Biochemist: The site on this lipoprotein poses an awkward chemical problem. A loop rich in glycine and proline offers little side chain to grip, and the strands beside it mix hydrophobic and charged residues. How does a nanobody hold both?

The target is: MKAPAFGIAVLISLAALAGCQSSSKPGPGGLAFSSSKAALPTMERVALAANSCWFKSGDSSFKPYRLAPELNSYSGRPRILVVPGNNPGGRPLLVVHAEGNPAKVEAFGPLMGNSLGNRIATDVRRWADGQSDCNAKG

The starting nanobody is: EVQLVESGGGVVQPGGSLRLSCVASRISIRKSLMAWYRQTPGNQRDWLATINSFSETAYADSVKGRFTVSRDNAKNTVYLQMNSLRPEDTALYYCRDGNYDYWGQGTLVTVSS

Co-folded model of the target and the binder:
């Protein structure tokens, strides 16, 4: 009865369909995996490819944002940030970092929660694996 | 076998609070990125919050300021504190392990108006 009774809660959700039609499609929420190399060389590859493929390419999906690399290896956790282009000092919308050898790579932030996050996850995995292509080749 | 078990769901009044738990077994979450999602009928799973292995957090705009994700690595548990609940928060809530791509079974939250 509880689950079927909350089919009435479904009716409430249906009444809010316009509101439940989120502007973002489900993303992976985050990404975590191991690379074959150490953290710094992994993140150097990711940073170069992200700069080239997301920003220098003029990709419209990334036009509202800016890249902020922070590859200072003395911390042991090199990273890149994607920040709002109109507020680069604000909260990062994406953080990609790695730690250790072999590297544990993580990506997280609001961009990982929406549809762009699926592409970000695919690109970061591909680049961390040593490929530099701007498109996921399958 | 790896399992994620959500709990803490229930029926609550609008404006109320609930705290959800996600207990992991057969893996340590200490080095895991963990996320919360919710699903309403119609098979939509919406991302809500993520906490990484360094306890850094990110939130969907729809829940920012109302929901707080946290972790207790000693208990192998991730939490979702949900405040100022609304009828549209009624959903099945899932946790997810980003390292191993595992999902929990879900815990039902009902906010009755």
């Amino acid at each position: 009865m509880k689950a079927p009774a909350f089919g009435i809660a479904v009716l409430i959700s249906l009444a809010a369909l316009a509101g439940c039609q989120s502007s973002s499609k489900p993303g992976p929420g985050g990404l975590a995996f191991s690379s074959s190399k150490a953290a710094l060389p992994t993140m150097e590859r990711v940073a170069l490819a992200a700069n080239s493929c997301w920003f220098k390419s003029g990709d419209s999906s990334f036009k509202p944002y800016r890249l902020a690399p922070e590859l200072n290896s003395y911390s042991g956790r090199p990273r890149i940030l994607v920040v709002p282009g109109n507020n680069p000092g604000g909260r990062p919308l994406l953080v990609v970092h790695a730690e250790g050898n072999p590297a544990k790579v993580e990506a997280f932030g609001p961009l990982m929660g929406n549809s762009l996050g699926n592409r970000i996850a695919t690109d970061v995995r591909r680049w961390a694996d040593g490929q530099s292509d701007c498109n996921a080749k399958g | 076998e790896v399992q994620l078990v959500e709990s803490g769901g229930g029926v609550v009044q609008p404006g109320g609070s609930l705290r959800l738990s996600c207990v992991a077994s057969r893996i340590s979450i200490r080095k895991s990125l963990m996320a919360w999602y919710r699903q309403t009928p119609g098979n939509q799973r919406d991302w809500l919050a993520t906490i990484n292995s360094f306890s850094e957090t990110a939130y969907a705009d729809s829940v920012k300021g109302r929901f707080t994700v946290s972790r207790d690595n000693a208990k192998n548990t991730v939490y979702l504190q949900m405040n100022s609940l609304r009828p549209e928060d009624t959903a099945l809530y899932y946790c997810r392990d980003g390292n191993y791509d595992y999902w929990g079974q879900g815990t039902l939250v009902t906010v009755s108006s």

Structural biologist: It reaches the loop with framework, CDR1 and CDR3 residues, and the strands mainly with CDR2. Every structure and binding outcome here is a prediction, with nothing measured. Numbering is sequential along each chain, not an antibody scheme, and all mutations are in the binder.

Biochemist: Ala58 rests on the target's Gly109, and Arg96 hydrogen-bonds to its Pro28 backbone. Assume Ala58Leu/Arg96Leu were introduced. Is binding predicted to drop?

Structural biologist: Yes, steeply, and no reliable pose emerges. Crowding at 58 or the lost hydrogen bond could be responsible.

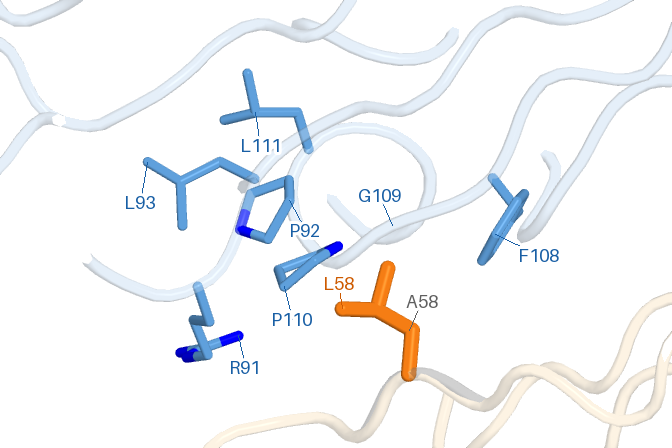
Ala58Leu overlaid on the earlier pose near the target's Gly109 and Pro110, with the old side chain gray, the new one orange and target residues blue. These views use one predicted model apiece and draw its polar contacts as dashes; a bond that most other predictions lack is treated as absent in the text.

Biochemist: Lys31 grazes the target's Glu106, and Leu33 lies against its Gly30. What happens with Lys31Phe/Leu33His?

Structural biologist: Predicted binding gets much weaker, with no dependable placement. Losing a charge near Glu106 or putting a polar ring at a packing position might each hurt.

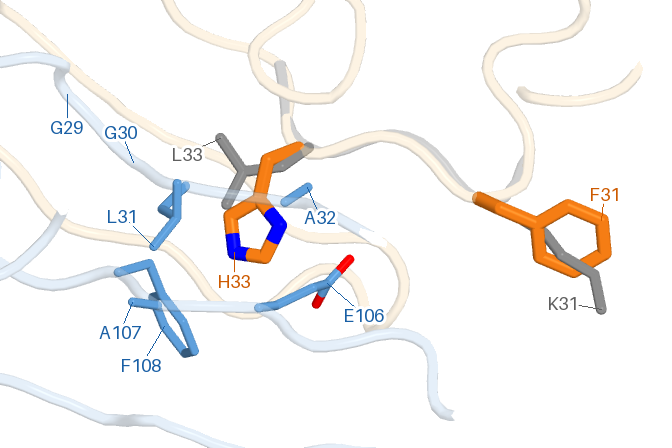
Lys31Phe/Leu33His overlaid on the earlier pose near the target's Gly30 and Glu106.

Biochemist: Besides Leu33's contact with that glycine, Thr50 hydrogen-bonds to the target's Gly29 backbone. What consequence does Leu33Ile/Thr50Val have?

Structural biologist: Modelled binding becomes far weaker, and the pose is uncertain. Isoleucine branches closer to the backbone and valine lacks the hydroxyl, but this mutant cannot separate those effects.

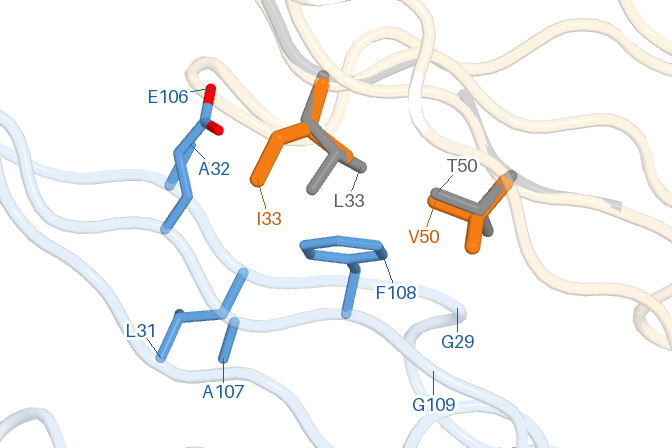
Leu33Ile/Thr50Val overlaid on the earlier pose near the target's Gly29 and Phe108.

Biochemist: Asn52 sits against the target's Phe108. I propose that Asn52Thr impairs recognition. True?

Structural biologist: Not true; predicted recognition improves, making this the current lead. Threonine keeps the Phe108 contact and adds the target's Glu106. A compact, less polar side chain probably suits that aromatic surface.

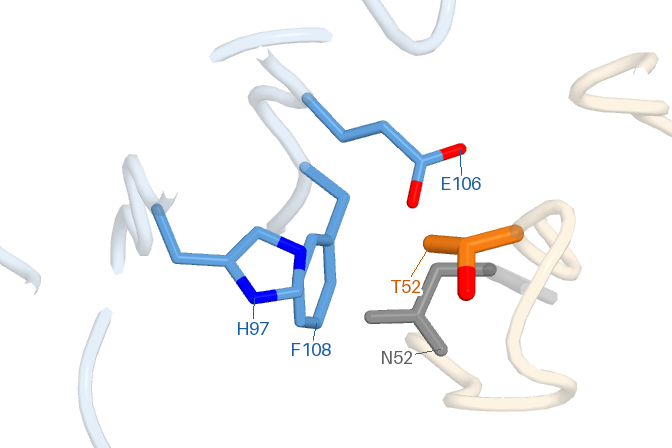
Asn52Thr beside the target's Glu106 and Phe108.

Biochemist: In CDR3, Gly98 makes no lasting contact and Asn99 now just brushes the target's Ala32. Would you expect Gly98Tyr/Asn99Ser to help?

Structural biologist: Yes, it should help, and both mutations carry forward. Tyr98 covers the target's Pro28, Gly29 and Gly30 and hydrogen-bonds to the Pro28 backbone, while Ser99 holds nothing steadily. The pose shifts, moving Leu33 from the target's Gly30 to Glu106 and bringing Gln44 onto its Pro26. Covering the loop plausibly helps, though neither mutation is isolated.

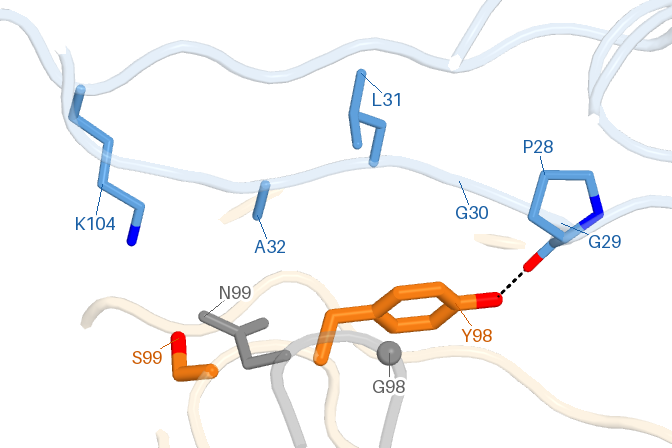
Gly98Tyr/Asn99Ser beside the target's Pro28, Gly29, Gly30 and Ala32.

Biochemist: Ser53 hydrogen-bonds to the target's Glu106 through backbone and side chain. Glu56 makes a salt bridge to the target's Arg77, hydrogen-bonds to His97 and touches Phe108. Does Ser53Phe/Glu56Asp compromise recognition?

Structural biologist: Yes, severely in the prediction, which finds no convincing pose. Phenylalanine replaces a hydroxyl with bulk, and aspartate shortens the acid's reach. Either could disrupt this polar network.

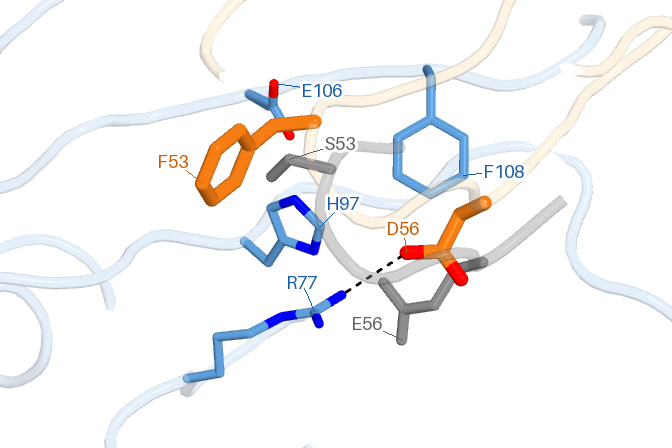
Ser53Phe/Glu56Asp near the target's Arg77, His97, Glu106 and Phe108.

Biochemist: Thr57 and Tyr59 only skim the target's Phe108 and Pro110, respectively. With Thr57Ile/Tyr59Trp, is binding predicted to drop?

Structural biologist: Yes, it is. Both remain marginal, with Trp59 also brushing the target's Arg91, and Tyr98 loses the target's Gly29. Those small changes don't clearly explain the decline.

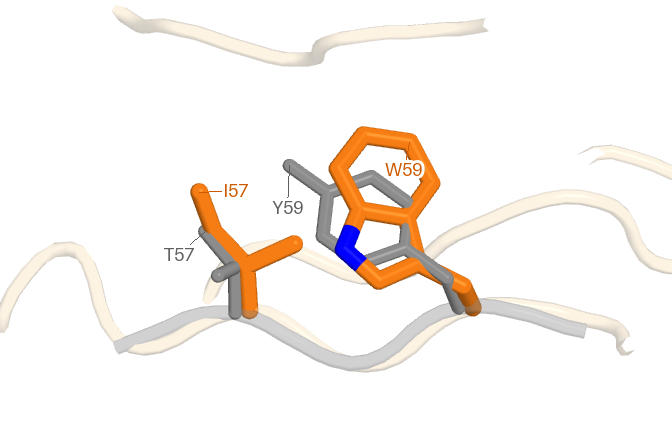
Thr57Ile/Tyr59Trp, with no target residue close enough to draw.

Biochemist: Thr52 contacts the target's Phe108, and Tyr98 lies along its Pro28 to Gly30. What happens if we go with Thr52Ala/Tyr98Val?

Structural biologist: Predicted binding improves, and this becomes the current lead. Ala52 retains Phe108, while Val98 trades tyrosine's contacts for the target's Leu31. The pose shifts again, bringing Leu33 onto Phe108, though Phe54 and Glu56 lose the target's His97. Smaller nonpolar side chains may let the surfaces settle together, but the credit cannot be divided.

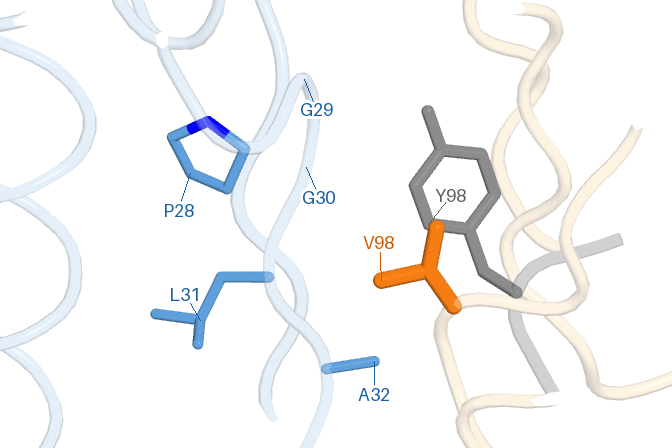
Tyr98Val beside the target's Pro28 to Ala32.

Biochemist: Ser32 hardly touches the target's Glu106, while Phe54 leans on its Arg77 and Glu99. What consequence does Ser32Phe/Phe54Tyr have?

Structural biologist: Computed binding becomes weaker. Tyr54 keeps both contacts and even hydrogen-bonds to Glu99, while Phe32 stays peripheral. The contacts don't account for the loss, and an added hydrogen bond guarantees nothing.

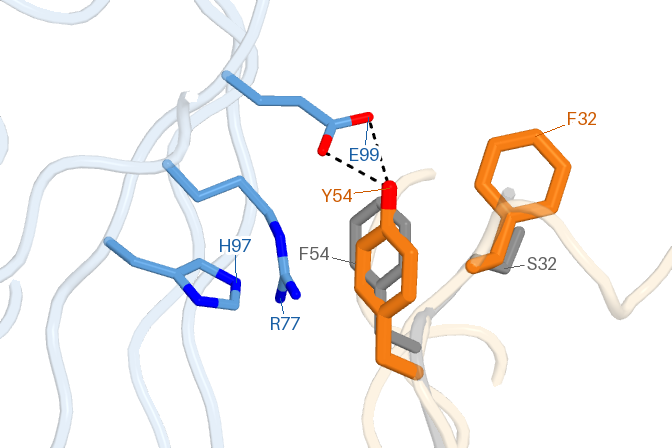
Ser32Phe/Phe54Tyr near the target's Arg77, His97 and Glu99.

Biochemist: Tyr102 has no persistent target contact. Tyr102Val would impair recognition: true?

Structural biologist: Not true; predicted recognition stays about steady, and the current lead stands. Valine makes no lasting contact either, so the position seems to lie outside the interface.

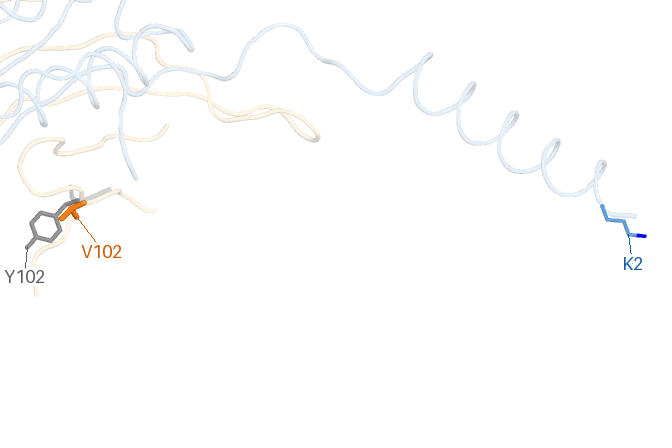
Tyr102Val with the target's Lys2.

Biochemist: Ala52 rests on the target's Phe108. Would you expect Ala52Tyr to help engagement?

Structural biologist: No, it should hinder it greatly, and no trustworthy pose remains. Since threonine and alanine both fit, the likely problem is too little room for a ring.

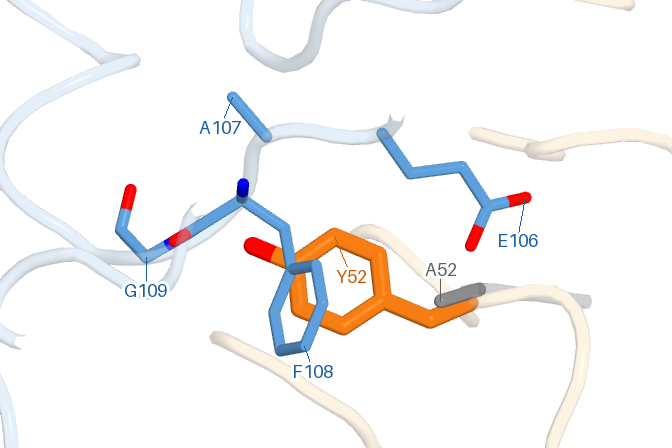
Ala52Tyr overlaid on the earlier pose near the target's Glu106 and Phe108.

Biochemist: Thr50 still hydrogen-bonds to the target's Gly29, and Phe54 meets its Arg77 and Glu99. Does Thr50Val/Phe54Leu compromise recognition?

Structural biologist: No, predicted recognition is essentially unaffected, and the pair isn't kept. Val50 contacts the target's Phe108 instead, perhaps offsetting the lost bond, and Leu54 retains Arg77. That casts suspicion on Leu33Ile in the earlier pairing, although the background has since changed.

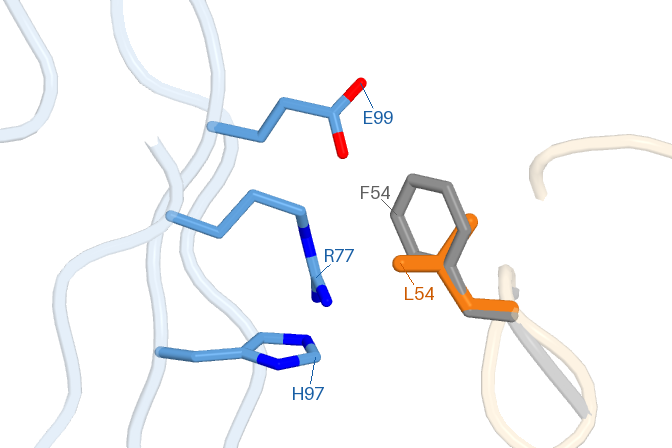
Phe54Leu near the target's Arg77, His97 and Glu99.

Biochemist: Arg30 has no stable contact, and Phe54 remains on the target's Arg77 and Glu99. Assume Arg30Ser/Phe54Thr were introduced. Is binding predicted to drop?

Structural biologist: No, it's predicted to rise, so this becomes the current lead. Ser30 stays clear, Thr54 touches the target's Arg77 and His97, and Glu56 switches its salt bridge from Arg77 to Arg79. A small polar residue may suit this charged patch, though removing the arginine could also contribute.

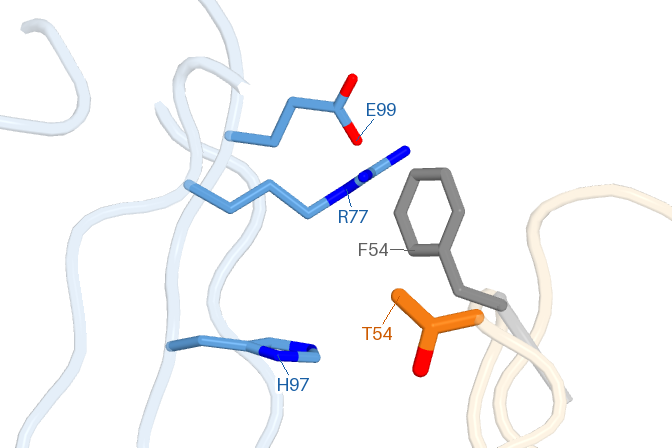
Phe54Thr near the target's Arg77, His97 and Glu99.

Biochemist: Arg96 by now only grazes the target's Pro28. What happens with Arg96Glu?

Structural biologist: Predicted binding gets much weaker. Glu96 still grazes Pro28, and Leu33 even gains the target's Gly30, Leu31 and Ala32, so contacts don't explain it. Reversing the charge may be unfavorable near the loop's backbone carbonyls, or may unsettle CDR3.

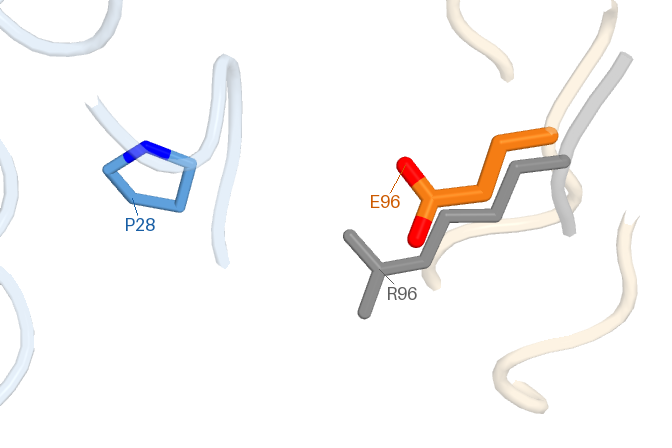
Arg96Glu beside the target's Pro28.

Biochemist: Lys31 lightly touches the target's Lys104 and Glu106, and Ser99 its Ala32 and Glu106. What consequence does Lys31Gly/Ser99Asn have?

Structural biologist: Practically none in the prediction, so the current lead stays. Gly31 skims Glu106, and Asn99 settles on Ala32. Both positions appear peripheral enough to tolerate these changes.

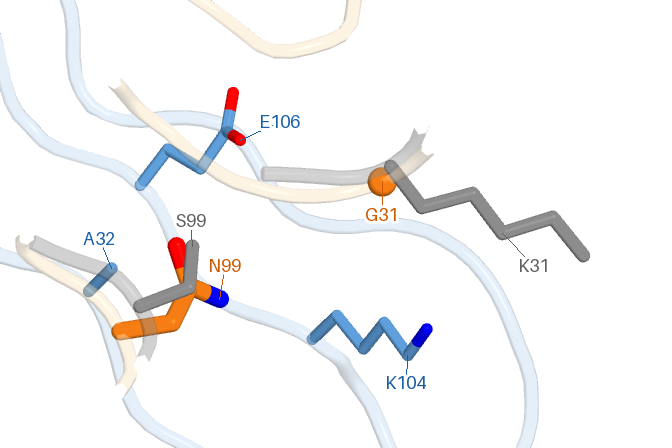
Lys31Gly/Ser99Asn near the target's Ala32, Lys104 and Glu106.

Biochemist: Ala58 is still on the target's Gly109, and Ser99 just reaches its Ala32 and Glu106. Ala58Met/Ser99Ile would impair recognition: true?

Structural biologist: True, recognition is predicted to suffer. Yet Met58 reaches the target's Pro92, Phe108, Gly109 and Pro110, and Ile99 its Ala32, Phe33 and Lys104. The extra contacts may come with strain. Both mutants that enlarge position 58 fare worse, though each carries a second mutation.

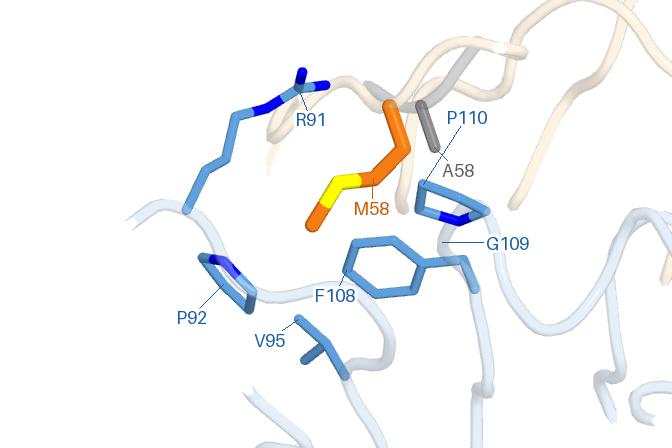
Ala58Met near the target's Pro92, Phe108, Gly109 and Pro110.

Biochemist: Which design comes out best overall?

Structural biologist: The current lead, which differs from the start by Arg30Ser/Asn52Ala/Phe54Thr/Gly98Val/Asn99Ser. Its predicted binding is far better, and its interface is modelled with confidence.

Its sequence is: EVQLVESGGGVVQPGGSLRLSCVASRISISKSLMAWYRQTPGNQRDWLATIASTSETAYADSVKGRFTVSRDNAKNTVYLQMNSLRPEDTALYYCRDVSYDYWGQGTLVTVSS

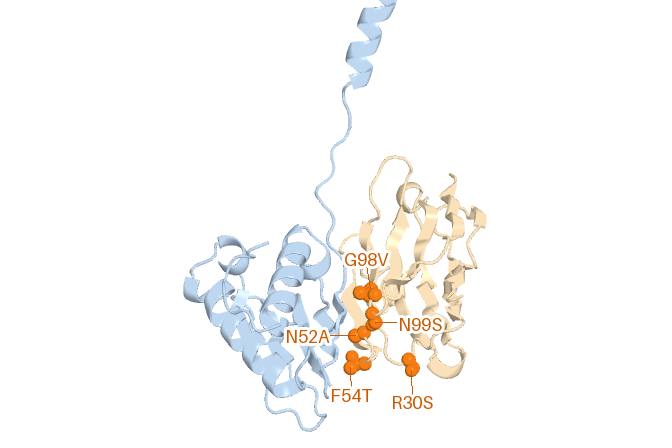
The final complex, with the target pale blue, the binder pale orange and side chains that differ from the start as orange spheres.

Biochemist: So what does this target want from a binder?

Structural biologist: The predictions favor holding its loop by the backbone, with Tyr37 and Thr50 hydrogen-bonding to the target's Pro28 and Gly29, although valine can serve at 50. The binder's Trp47 spans the target's Gly29, Pro110 and Gly113, and Gln44 meets its Pro26.

On the strands, they favor compact nonpolar residues: Leu33 and Ala52 on the target's Phe108, Ala58 on its Gly109 and Val98 on its Leu31. The charged patch suits Ser53 bonded to the target's Glu106, a small residue such as Thr54 by its Arg77 and His97, and the long acid Glu56 reaching its Arg79.

The clearest things to avoid are a large ring at 52 and an acid in place of Arg96. With less certainty, because those mutations come in pairs, avoid replacing Leu33, enlarging 53 or 58, or shortening Glu56. In these predictions, a close fit counts for more than added contact.